# Tuning a nanobody against ENY2

The target is transcription and mRNA export factor ENY2 from Ascarididae.

Target sequence: MSTSGQPVTKAALERRFIESGEGDRMKELLLQRLRETGWVEEVENMCRNVIQTKGIEQVTLEEVVAEVKGQARRAVPDEVKRELMQNIRTFLQQESGINDL

Starting nanobody, numbered sequentially along the chain: EVQLVESGGGTVQPGGSLRLSCEVSGTDPFIDAVGWDRQAPGKQRELVATIDKSGIAKYADSVKGRFAISRDKDKNTVYLEMNNLKPEDTAVYYCDVEFNLPFIGFSFSSWGQGTQVTVSS

Structure prediction before any mutation:
């Protein structure tokens, strides 16, 4: 870690999520929720449509991501977004309180 | 918590101009880009313009040369200048914020209530 001891930054917050295992827990929960809502299948279909339209031999990974990324981000259900951000907020509050003890 | 308030919509004649504003209240280290989508009646929502943290703007082909997106970092506001408006531009315009959470490898968007733009004679 090259920025240890700095004011709270995006990178420091990310590191705390990774080191605590909370990032892994949230990823597992997120995937479960996205699968339950049908989002994963919807995104897979978006990707297939891009590949079919451009041709498998002509399309690159970067092109598929560029075409699908916006649609996929907009397709995330509000309840999943709310649950995810609540978990992030809760962890950050606990981290601050732990530091104060 | 980030809140988005769109404003500046209205009714104009073809060839007219409007300036939309999106006030992004609060700060969030996970915001990656801010932009504008639109949805016309009976049509799918489409991307209009985005501006990222570096100030790089991207536009849909249908609005290139007519629309300009900009950001005022001091006011936490993103603007969409719309010039030479056409009836096809009639839609509800949404301010769209892209969140990026690298520690779980995920991104999503959130948007406001939207502002109506109507282009009619």
């Amino acid at each position: 870690m090259s920025t240890s001891g700095q004011p709270v930054t995006k990178a420091a917050l990310e590191r705390r999520f990774i080191e605590s295992g909370e990032g892994d827990r949230m990823k597992e929960l997120l995937l479960q929720r996205l699968r339950e809502t049908g989002w994963v299948e919807e995104v897979e279909n978006m990707c297939r449509n891009v590949i079919q339209t451009k041709g498998i031999e002509q399309v690159t990974l970067e092109e598929v991501v560029a075409e699908v990324k916006g649609q996929a981000r907009r397709a995330v259900p509000d309840e999943v977004k709310r649950e995810l951000m609540q978990n992030i907020r809760t962890f950050l509050q606990q981290e601050s309180g732990i530091n104060d003890l | 918590e980030v809140q988005l308030v769109e404003s500046g919509g209205g009714t104009v004649q073809p060839g007219g101009s409007l300036r939309l504003s999106c006030e992004v209240s609060g700060t969030d280290p996970f915001i990656d880009a801010v932009g504008w989508d639109r949805q016309a009646p009976g049509k799918q929502r489409e991307l209009v313009a985005t501006i990222d943290k570096s100030g790089i703007a991207k536009y849909a082909d249908s609005v290139k040369g007519r629309f300009a997106i900009s950001r005022d970092k001091d006011k936490n506001t993103v603007y969409l200048e719309m010039n030479n408006l056409k009836p096809e531009d009639t839609a509800v315009y949404y301010c769209d914020v892209e969140f990026n959470l690298p520690f779980i490898g995920f991104s999503f968007s959130s948007w406001g209530q939207g502002t109506q733009v109507t282009v009619s004679s």

All structures and binding effects described here are computed predictions rather than laboratory measurements.

## 1. What does tryptophan do at position 106?

Phe106Trp is predicted to bind much more weakly than the starting nanobody, our initial template. In the binder's CDR3 loop, Phe106 nestles against the target's Leu30, Leu34, Trp39 and Val76. With tryptophan, no reliable complex emerges, possibly because the double ring is too large for this hydrophobic pocket.

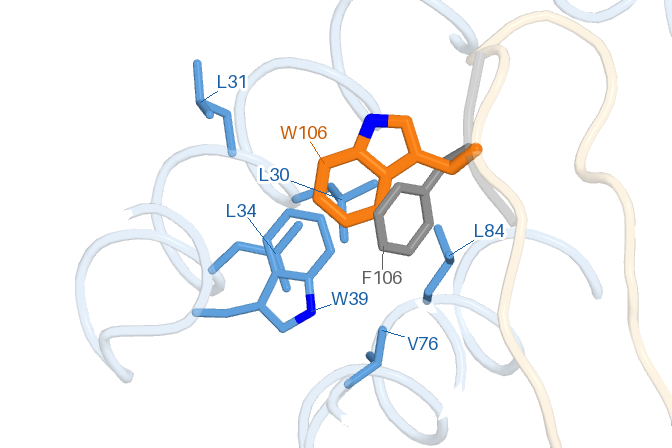
Phe106Trp overlaid on the template's pose near Leu30, Leu34, Trp39 and Val76, with the old side chain gray, the new one orange and target residues blue. The close-ups each come from a single predicted structure, whose polar contacts are dashed; a bond that most other predictions lack is treated as absent in the text.

## 2. How does leucine fare at position 108?

With Phe108Leu, computed binding goes down sharply. Phe108, also in CDR3, lies against the target's Val76, Lys81, Leu84 and Met85, whereas the mutant cannot be placed with confidence. Leucine is hydrophobic too, so the loss may reflect the missing reach and flat face of the ring.

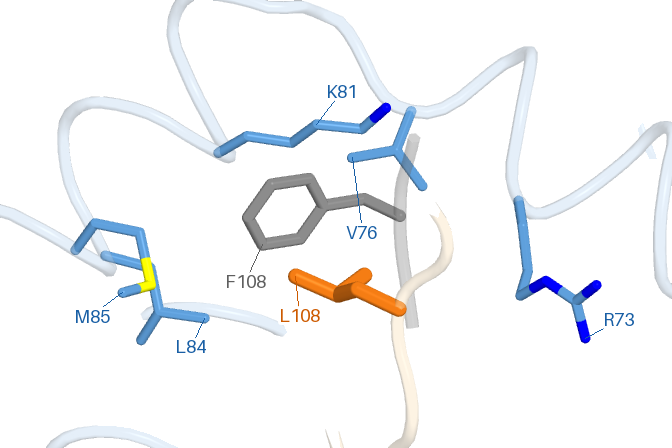
Phe108Leu beside the target's Val76, Lys81, Leu84 and Met85.

## 3. What about leucine at position 106?

The Phe106Leu candidate is predicted to bind far more weakly. Its pose is uncertain, leaving nothing dependable in place of the ring's contacts with the target's Leu30, Leu34, Trp39 and Val76. Since both larger and smaller side chains lose out, this pocket seems to select for shape as well as hydrophobicity.

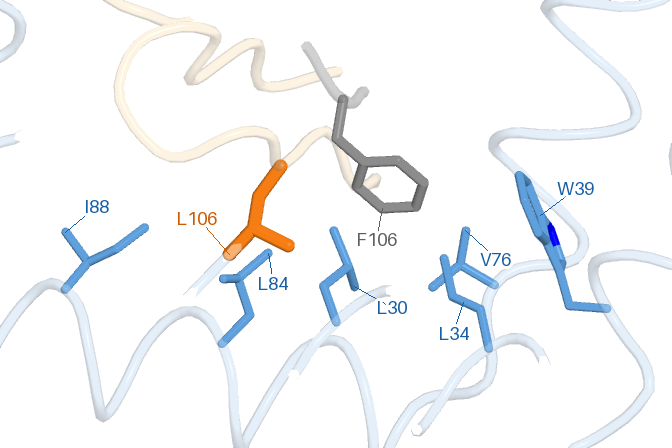
Phe106Leu laid onto the template's pose among the target's Leu30, Leu34, Trp39 and Val76.

## 4. What happens when positions 106 and 108 change together?

Pairing Phe106Tyr with Phe108Leu sends computed binding steeply down. The original rings flank the target's Val76, and this candidate has no trustworthy pose. Phe108Leu causes a large drop by itself, so the result says little about tyrosine at 106.

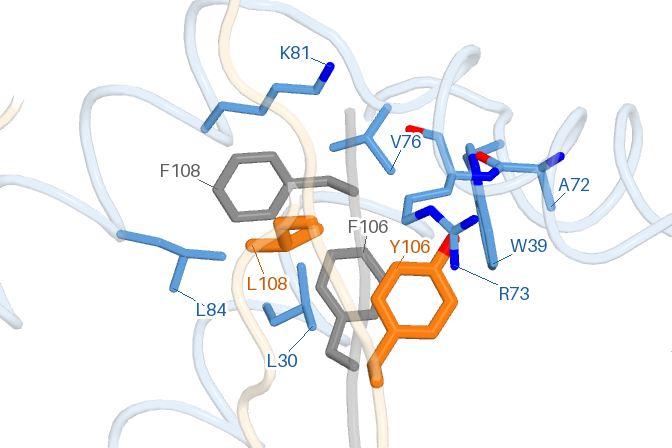
Phe106Tyr and Phe108Leu with the target's Leu30, Trp39, Val76, Lys81 and Leu84.

## 5. What does tyrosine do at position 108?

Phe108Tyr leaves computed binding about the same, and the template is unchanged. Tyrosine keeps the contacts with the target's Val76 and Lys81 but gives up Leu84 and Met85, while the binder's Phe106 loses Trp39. The contrast with leucine suggests that an aromatic ring matters more here than any exact set of contacts.

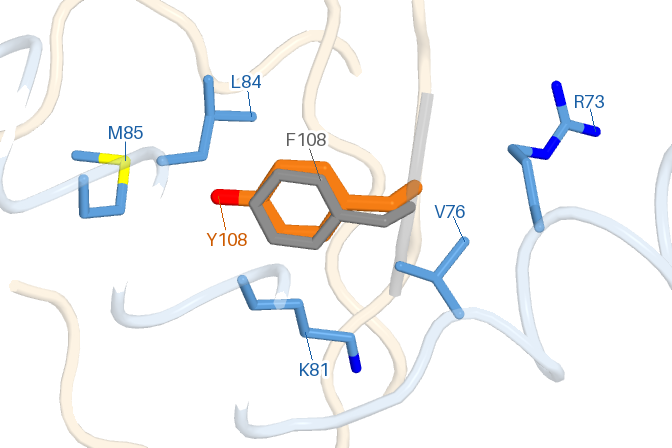
Phe108Tyr next to the target's Val76, Lys81, Leu84 and Met85.

## 6. How do aliphatic side chains fare at 103 and 108?

Phe103Leu with Phe108Val is predicted to bind much more weakly. In the template, CDR3's Phe103 rests on the target's Glu14, Phe17 and Ile88. The candidate lacks two aromatic rings and yields no credible pose. Valine is even smaller than the leucine already tried at 108, so Phe103Leu need not be the cause.

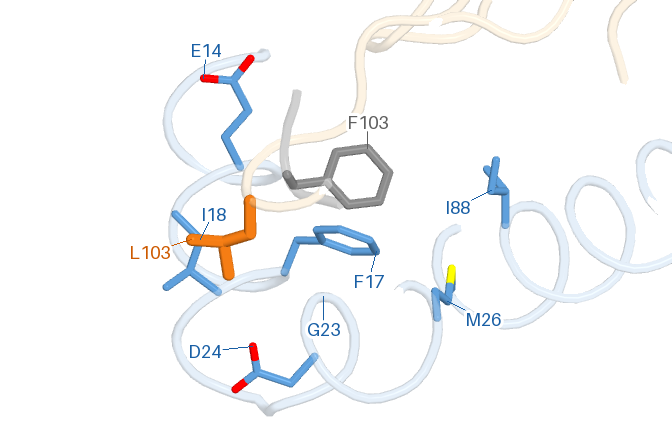
Phe103Leu near the target's Glu14, Phe17 and Ile88.

## 7. What does leucine do at position 98?

Glu98Leu is predicted to bind more tightly and becomes the template. In CDR3, Glu98 both touches the target's Arg73 and forms a salt bridge with it. Leucine keeps only the packing, and the binder's Phe108 loses touch with Leu84.

The contacts alone don't explain the gain. One possibility is that the salt bridge barely repays the cost of pulling charged groups away from water, while leucine can lie along arginine's hydrocarbon stem.

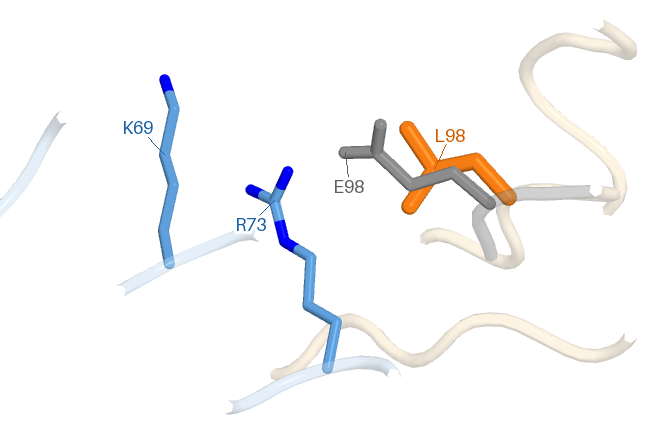
Glu98Leu with the target's Lys69 and Arg73.

## 8. What comes of changing positions 30 and 107?

Computed binding goes down with Phe30Leu plus Ser107Thr. In the current template, CDR1's Phe30 only grazes the target's Ile88, whereas leucine reaches Leu13, Met85 and Ile88. CDR3's Thr107 meets Arg73 as serine does, but the binder's Leu98 loses that contact. Extra packing in one spot is no guarantee, and the two mutations' effects cannot be separated.

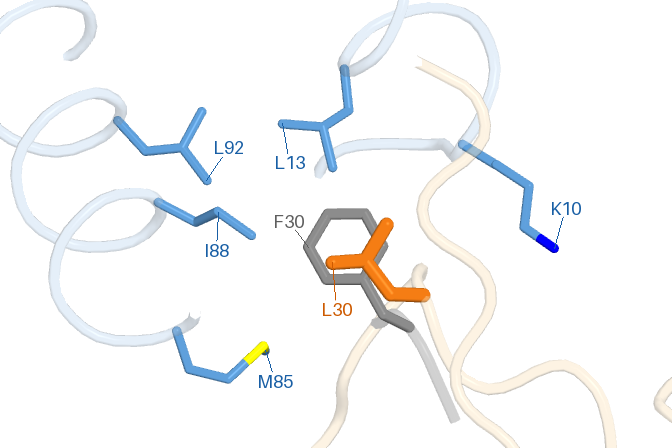
Phe30Leu near the target's Leu13, Met85 and Ile88.

## 9. What about tyrosine at 102 and asparagine at 108?

Together, Pro102Tyr and Phe108Asn are predicted to bind far more weakly. CDR3's Pro102 merely brushes the target's Lys10, while Phe108 covers Val76, Lys81 and Met85. The candidate has no dependable pose. Replacing that ring with a small polar amide could be enough to account for this, leaving tyrosine's role unknown.

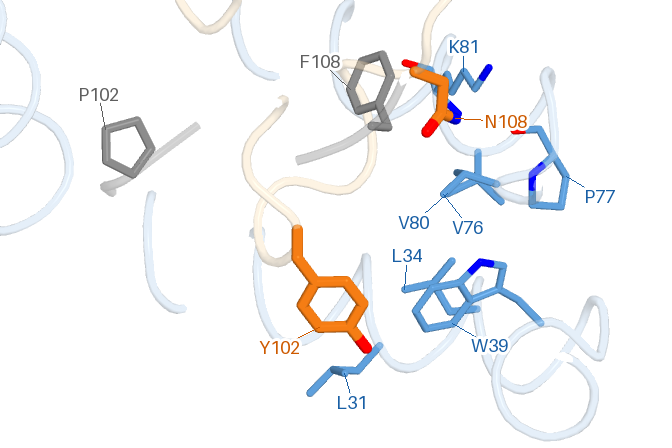
Pro102Tyr and Phe108Asn overlaid on the template's pose, with the target's Leu34, Trp39, Val76 and Lys81.

## 10. How do glutamine at 30 and leucine at 102 fare?

Phe30Gln combined with Pro102Leu produces a large fall in computed binding, with no convincing placement on the target. The original residues make only glancing contact with the target's Ile88 and Lys10, respectively, so lost packing hardly explains it. A change in loop shape is conceivable, but neither mutation is tested alone.

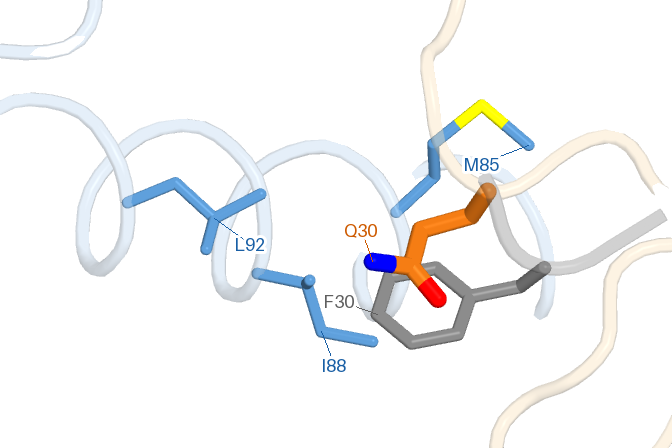
Phe30Gln beside the target's Met85, Ile88 and Leu92.

## 11. What follows from changing positions 32 and 104?

The candidate carrying Asp32Tyr and Ile104Val is predicted to bind much more weakly. CDR3's Ile104 spans the target's Gly23, Met26, Lys27 and Leu84, and the shorter valine retains only Lys27. In CDR1, position 32 trades a faint contact with Lys10 for one with Arg73, and the binder's Ser109 stops packing against Arg73 and Arg74. An underfilled site at 104 is plausible, though tyrosine may contribute.

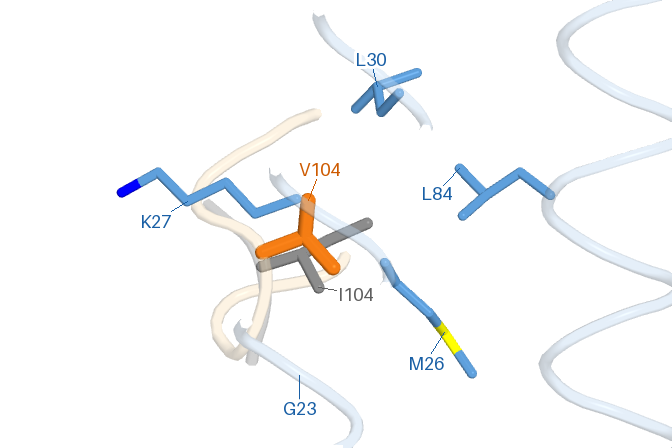
Ile104Val among the target's Gly23, Met26, Lys27 and Leu84.

## 12. What do arginine at 108 and asparagine at 109 do?

With Phe108Arg and Ser109Asn, computed binding goes down a long way. CDR3's Ser109 makes a backbone-to-backbone hydrogen bond with the target's Arg73 and another backbone hydrogen bond to Lys81. Neither these nor Phe108's packing can be confirmed in the uncertain mutant pose. Arginine would bring positive charge near Lys81, a likely liability, although asparagine may also matter.

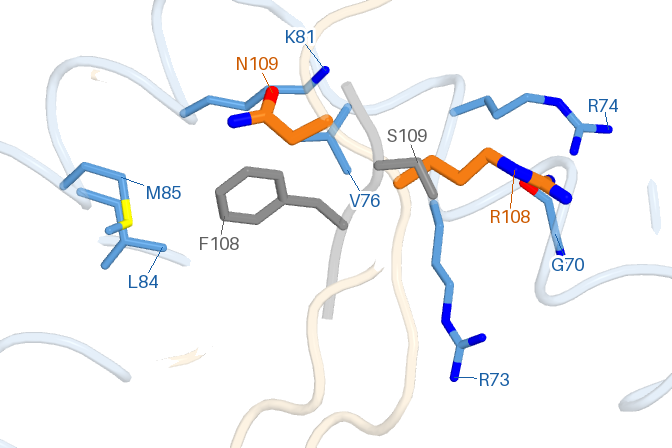
Phe108Arg and Ser109Asn laid onto the template's pose near the target's Arg73, Arg74, Val76 and Lys81.

## 13. What about threonine at 57 and glutamate at 98?

Ala57Thr with Leu98Glu is predicted to bind more weakly. Position 57, in CDR2, has no persistent target contact with either side chain. Glu98 restores the salt bridge to the target's Arg73 in place of leucine's packing. This agrees with candidate 7 in favoring leucine, though an indirect effect of threonine remains possible.

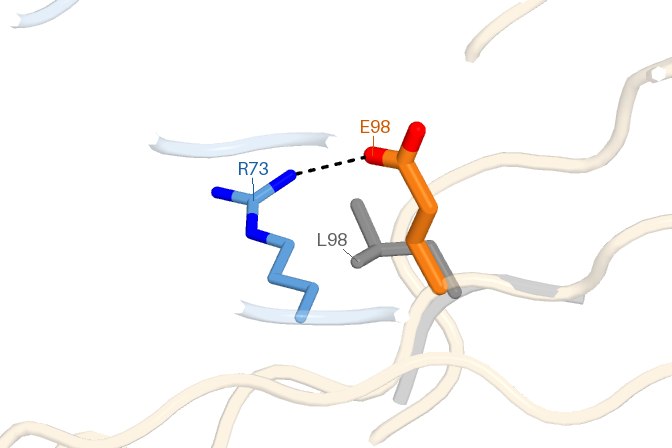
Leu98Glu beside the target's Arg73.

## 14. What do serines do at positions 100 and 102?

Computed binding goes up with Asn100Ser and Pro102Ser, and both join the template. Beforehand, these CDR3 positions offer only Pro102's light touch on the target's Lys10. Now Ser100 makes a backbone hydrogen bond to Lys10, and Ser102 makes one to Glu14. The binder's Phe30 also picks up Lys10 and Glu14, and Phe103 gains Gly23.

Removing proline frees a backbone NH, and small side chains may let the loop settle against this helix. The credit belongs to the pair.

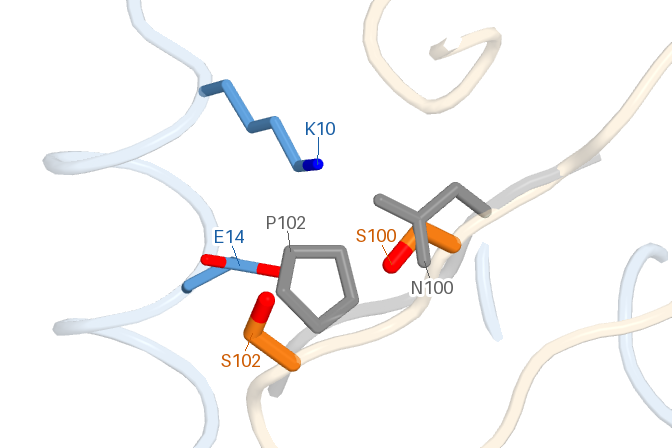
Asn100Ser and Pro102Ser with the target's Lys10 and Glu14.

## 15. How does glutamate fare at position 108?

Phe108Glu is predicted to bind far more weakly. The ring's packing against the target's Val76, Lys81 and Met85 gives way to an unreliable pose. Although glutamate could in principle pair with Lys81, the site appears to need a broad aromatic surface more than a complementary charge.

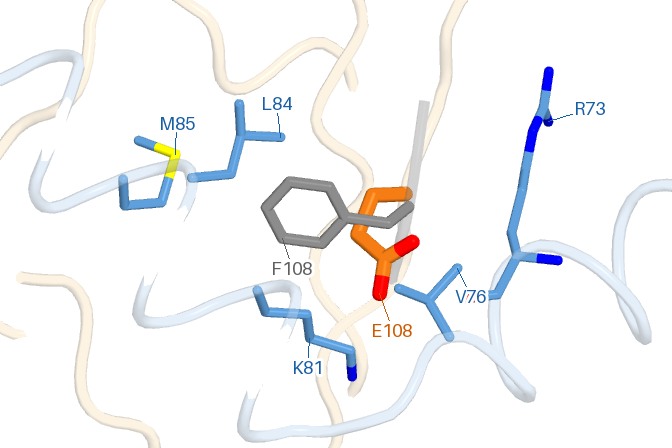
Phe108Glu overlaid on the template's pose beside the target's Val76, Lys81 and Met85.

## 16. What about methionine at 29 and valine at 106?

Pro29Met plus Phe106Val brings computed binding down heavily, and the complex cannot be modelled with confidence. In the template, CDR1's Pro29 leans on the target's Leu13 and Phe106 fills its hydrophobic pocket. Valine would leave even more room there than leucine, making it the likelier cause, but methionine is not tested separately.

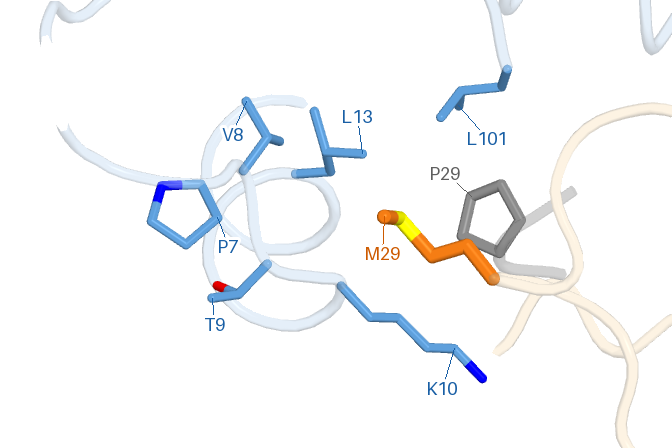
Pro29Met near the target's Pro7, Lys10 and Leu13.

## 17. What do aspartate at 106 and leucine at 108 do?

Combining Phe106Asp and Phe108Leu gives a candidate predicted to bind much more weakly. Both rings around the target's Val76 are gone, and no clear binding mode remains. Burying a carboxylate among Leu30, Leu34 and Trp39 should be costly, but Phe108Leu alone could account for the drop.

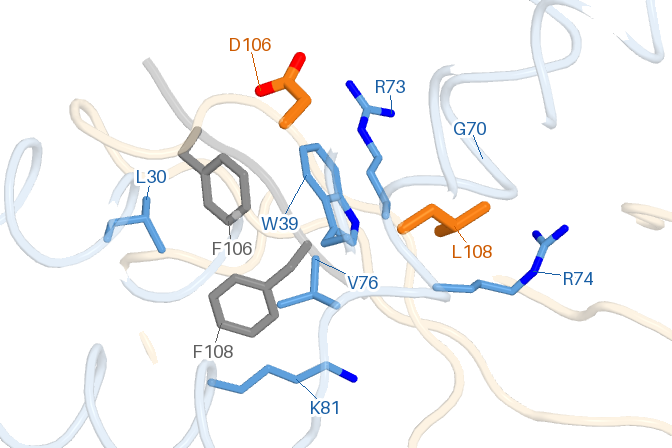
Phe106Asp and Phe108Leu laid onto the template's pose with the target's Leu30, Trp39, Val76 and Lys81.

## 18. What comes of glycine at 96 and phenylalanine at 101?

Asp96Gly with Leu101Phe is predicted to bind more tightly, so both CDR3 mutations are carried forward. Phe101 keeps leucine's contacts with the target's Leu84 and Ile88 and adds Met85. Gly96 gives up aspartate's slight contact with Arg74, and the binder's Ser109 also stops packing there. Fuller coverage of a hydrophobic helix face is a reasonable explanation, though glycine may share the credit.

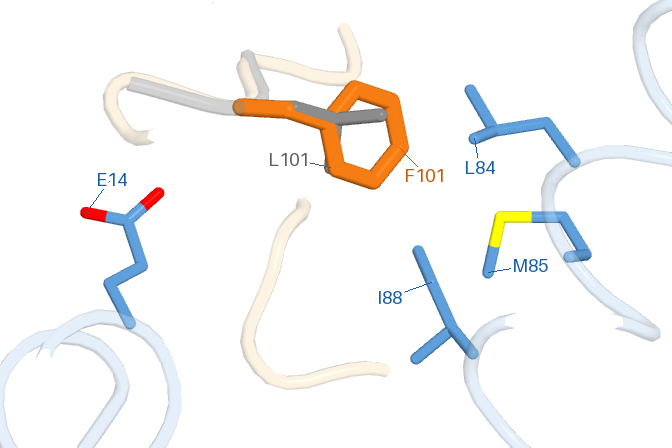
Leu101Phe against the target's Leu84, Met85 and Ile88.

## 19. How do glutamate at 104 and tryptophan at 110 fare?

Computed binding goes down steeply with Ile104Glu and Ser110Trp. Glu104 forms a salt bridge with the target's Lys27 and a backbone hydrogen bond to Arg73, but loses isoleucine's packing with Gly23 and Leu84. In CDR3, Trp110 touches Met85 instead of making serine's hydrogen bond to Lys81.

The pose shifts, bringing the binder's Phe30 and Phe99 onto the target's Leu92 while breaking the salt bridge from framework Asp37 to Arg74. The new contacts apparently fail to compensate, and either mutation could be responsible.

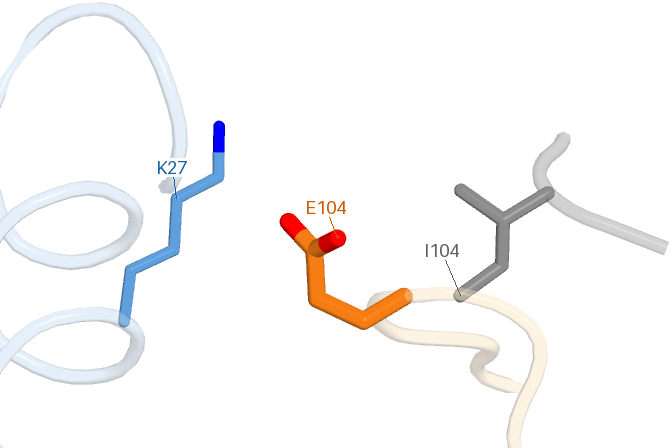
Ile104Glu beside the target's Lys27, with the old binder laid onto the new pose.

## What does ENY2 want from a binder?

The best design overall is candidate 18, carrying Asp96Gly, Glu98Leu, Asn100Ser, Leu101Phe and Pro102Ser. It has a confidently modelled interface and is predicted to bind much more tightly than the starting nanobody.

Final sequence: EVQLVESGGGTVQPGGSLRLSCEVSGTDPFIDAVGWDRQAPGKQRELVATIDKSGIAKYADSVKGRFAISRDKDKNTVYLEMNNLKPEDTAVYYCGVLFSFSFIGFSFSSWGQGTQVTVSS

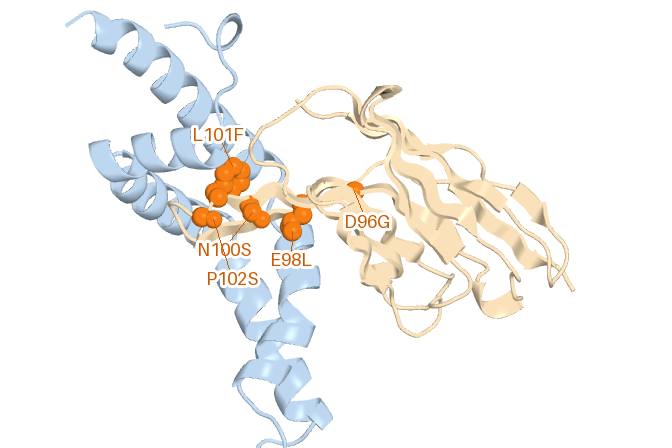
The final complex, with the target pale blue, the binder pale orange and side chains that differ from the start shown as orange spheres.

The predictions favor a CDR3 that sets hydrophobic side chains against the target's helices. The firmest preferences are phenylalanine at 106, in the pocket of Leu30, Leu34, Trp39 and Val76, and an aromatic ring at 108, against Val76 and Lys81, where tyrosine does about as well as phenylalanine. Leucine is favored over glutamate at 98, beside the target's Arg73.

With evidence only from paired mutations, they also favor Phe101 on the target's Leu84, Met85 and Ile88, Phe103 by Glu14 and Phe17, and Ile104 between Gly23, Lys27 and Leu84. Serines at 100 and 102 accompany backbone hydrogen bonds to the target's Lys10 and Glu14, while Ser109 and Ser110 hold Arg73 and Lys81. Outside CDR3, the binder's Phe30 adds packing, and Asp32 and Asp37 form salt bridges with Lys10 and Arg74.

The predictions argue against resizing the side chain at 106, removing the ring at 108, or trading hydrophobic packing for charge just because a target lysine or arginine lies nearby.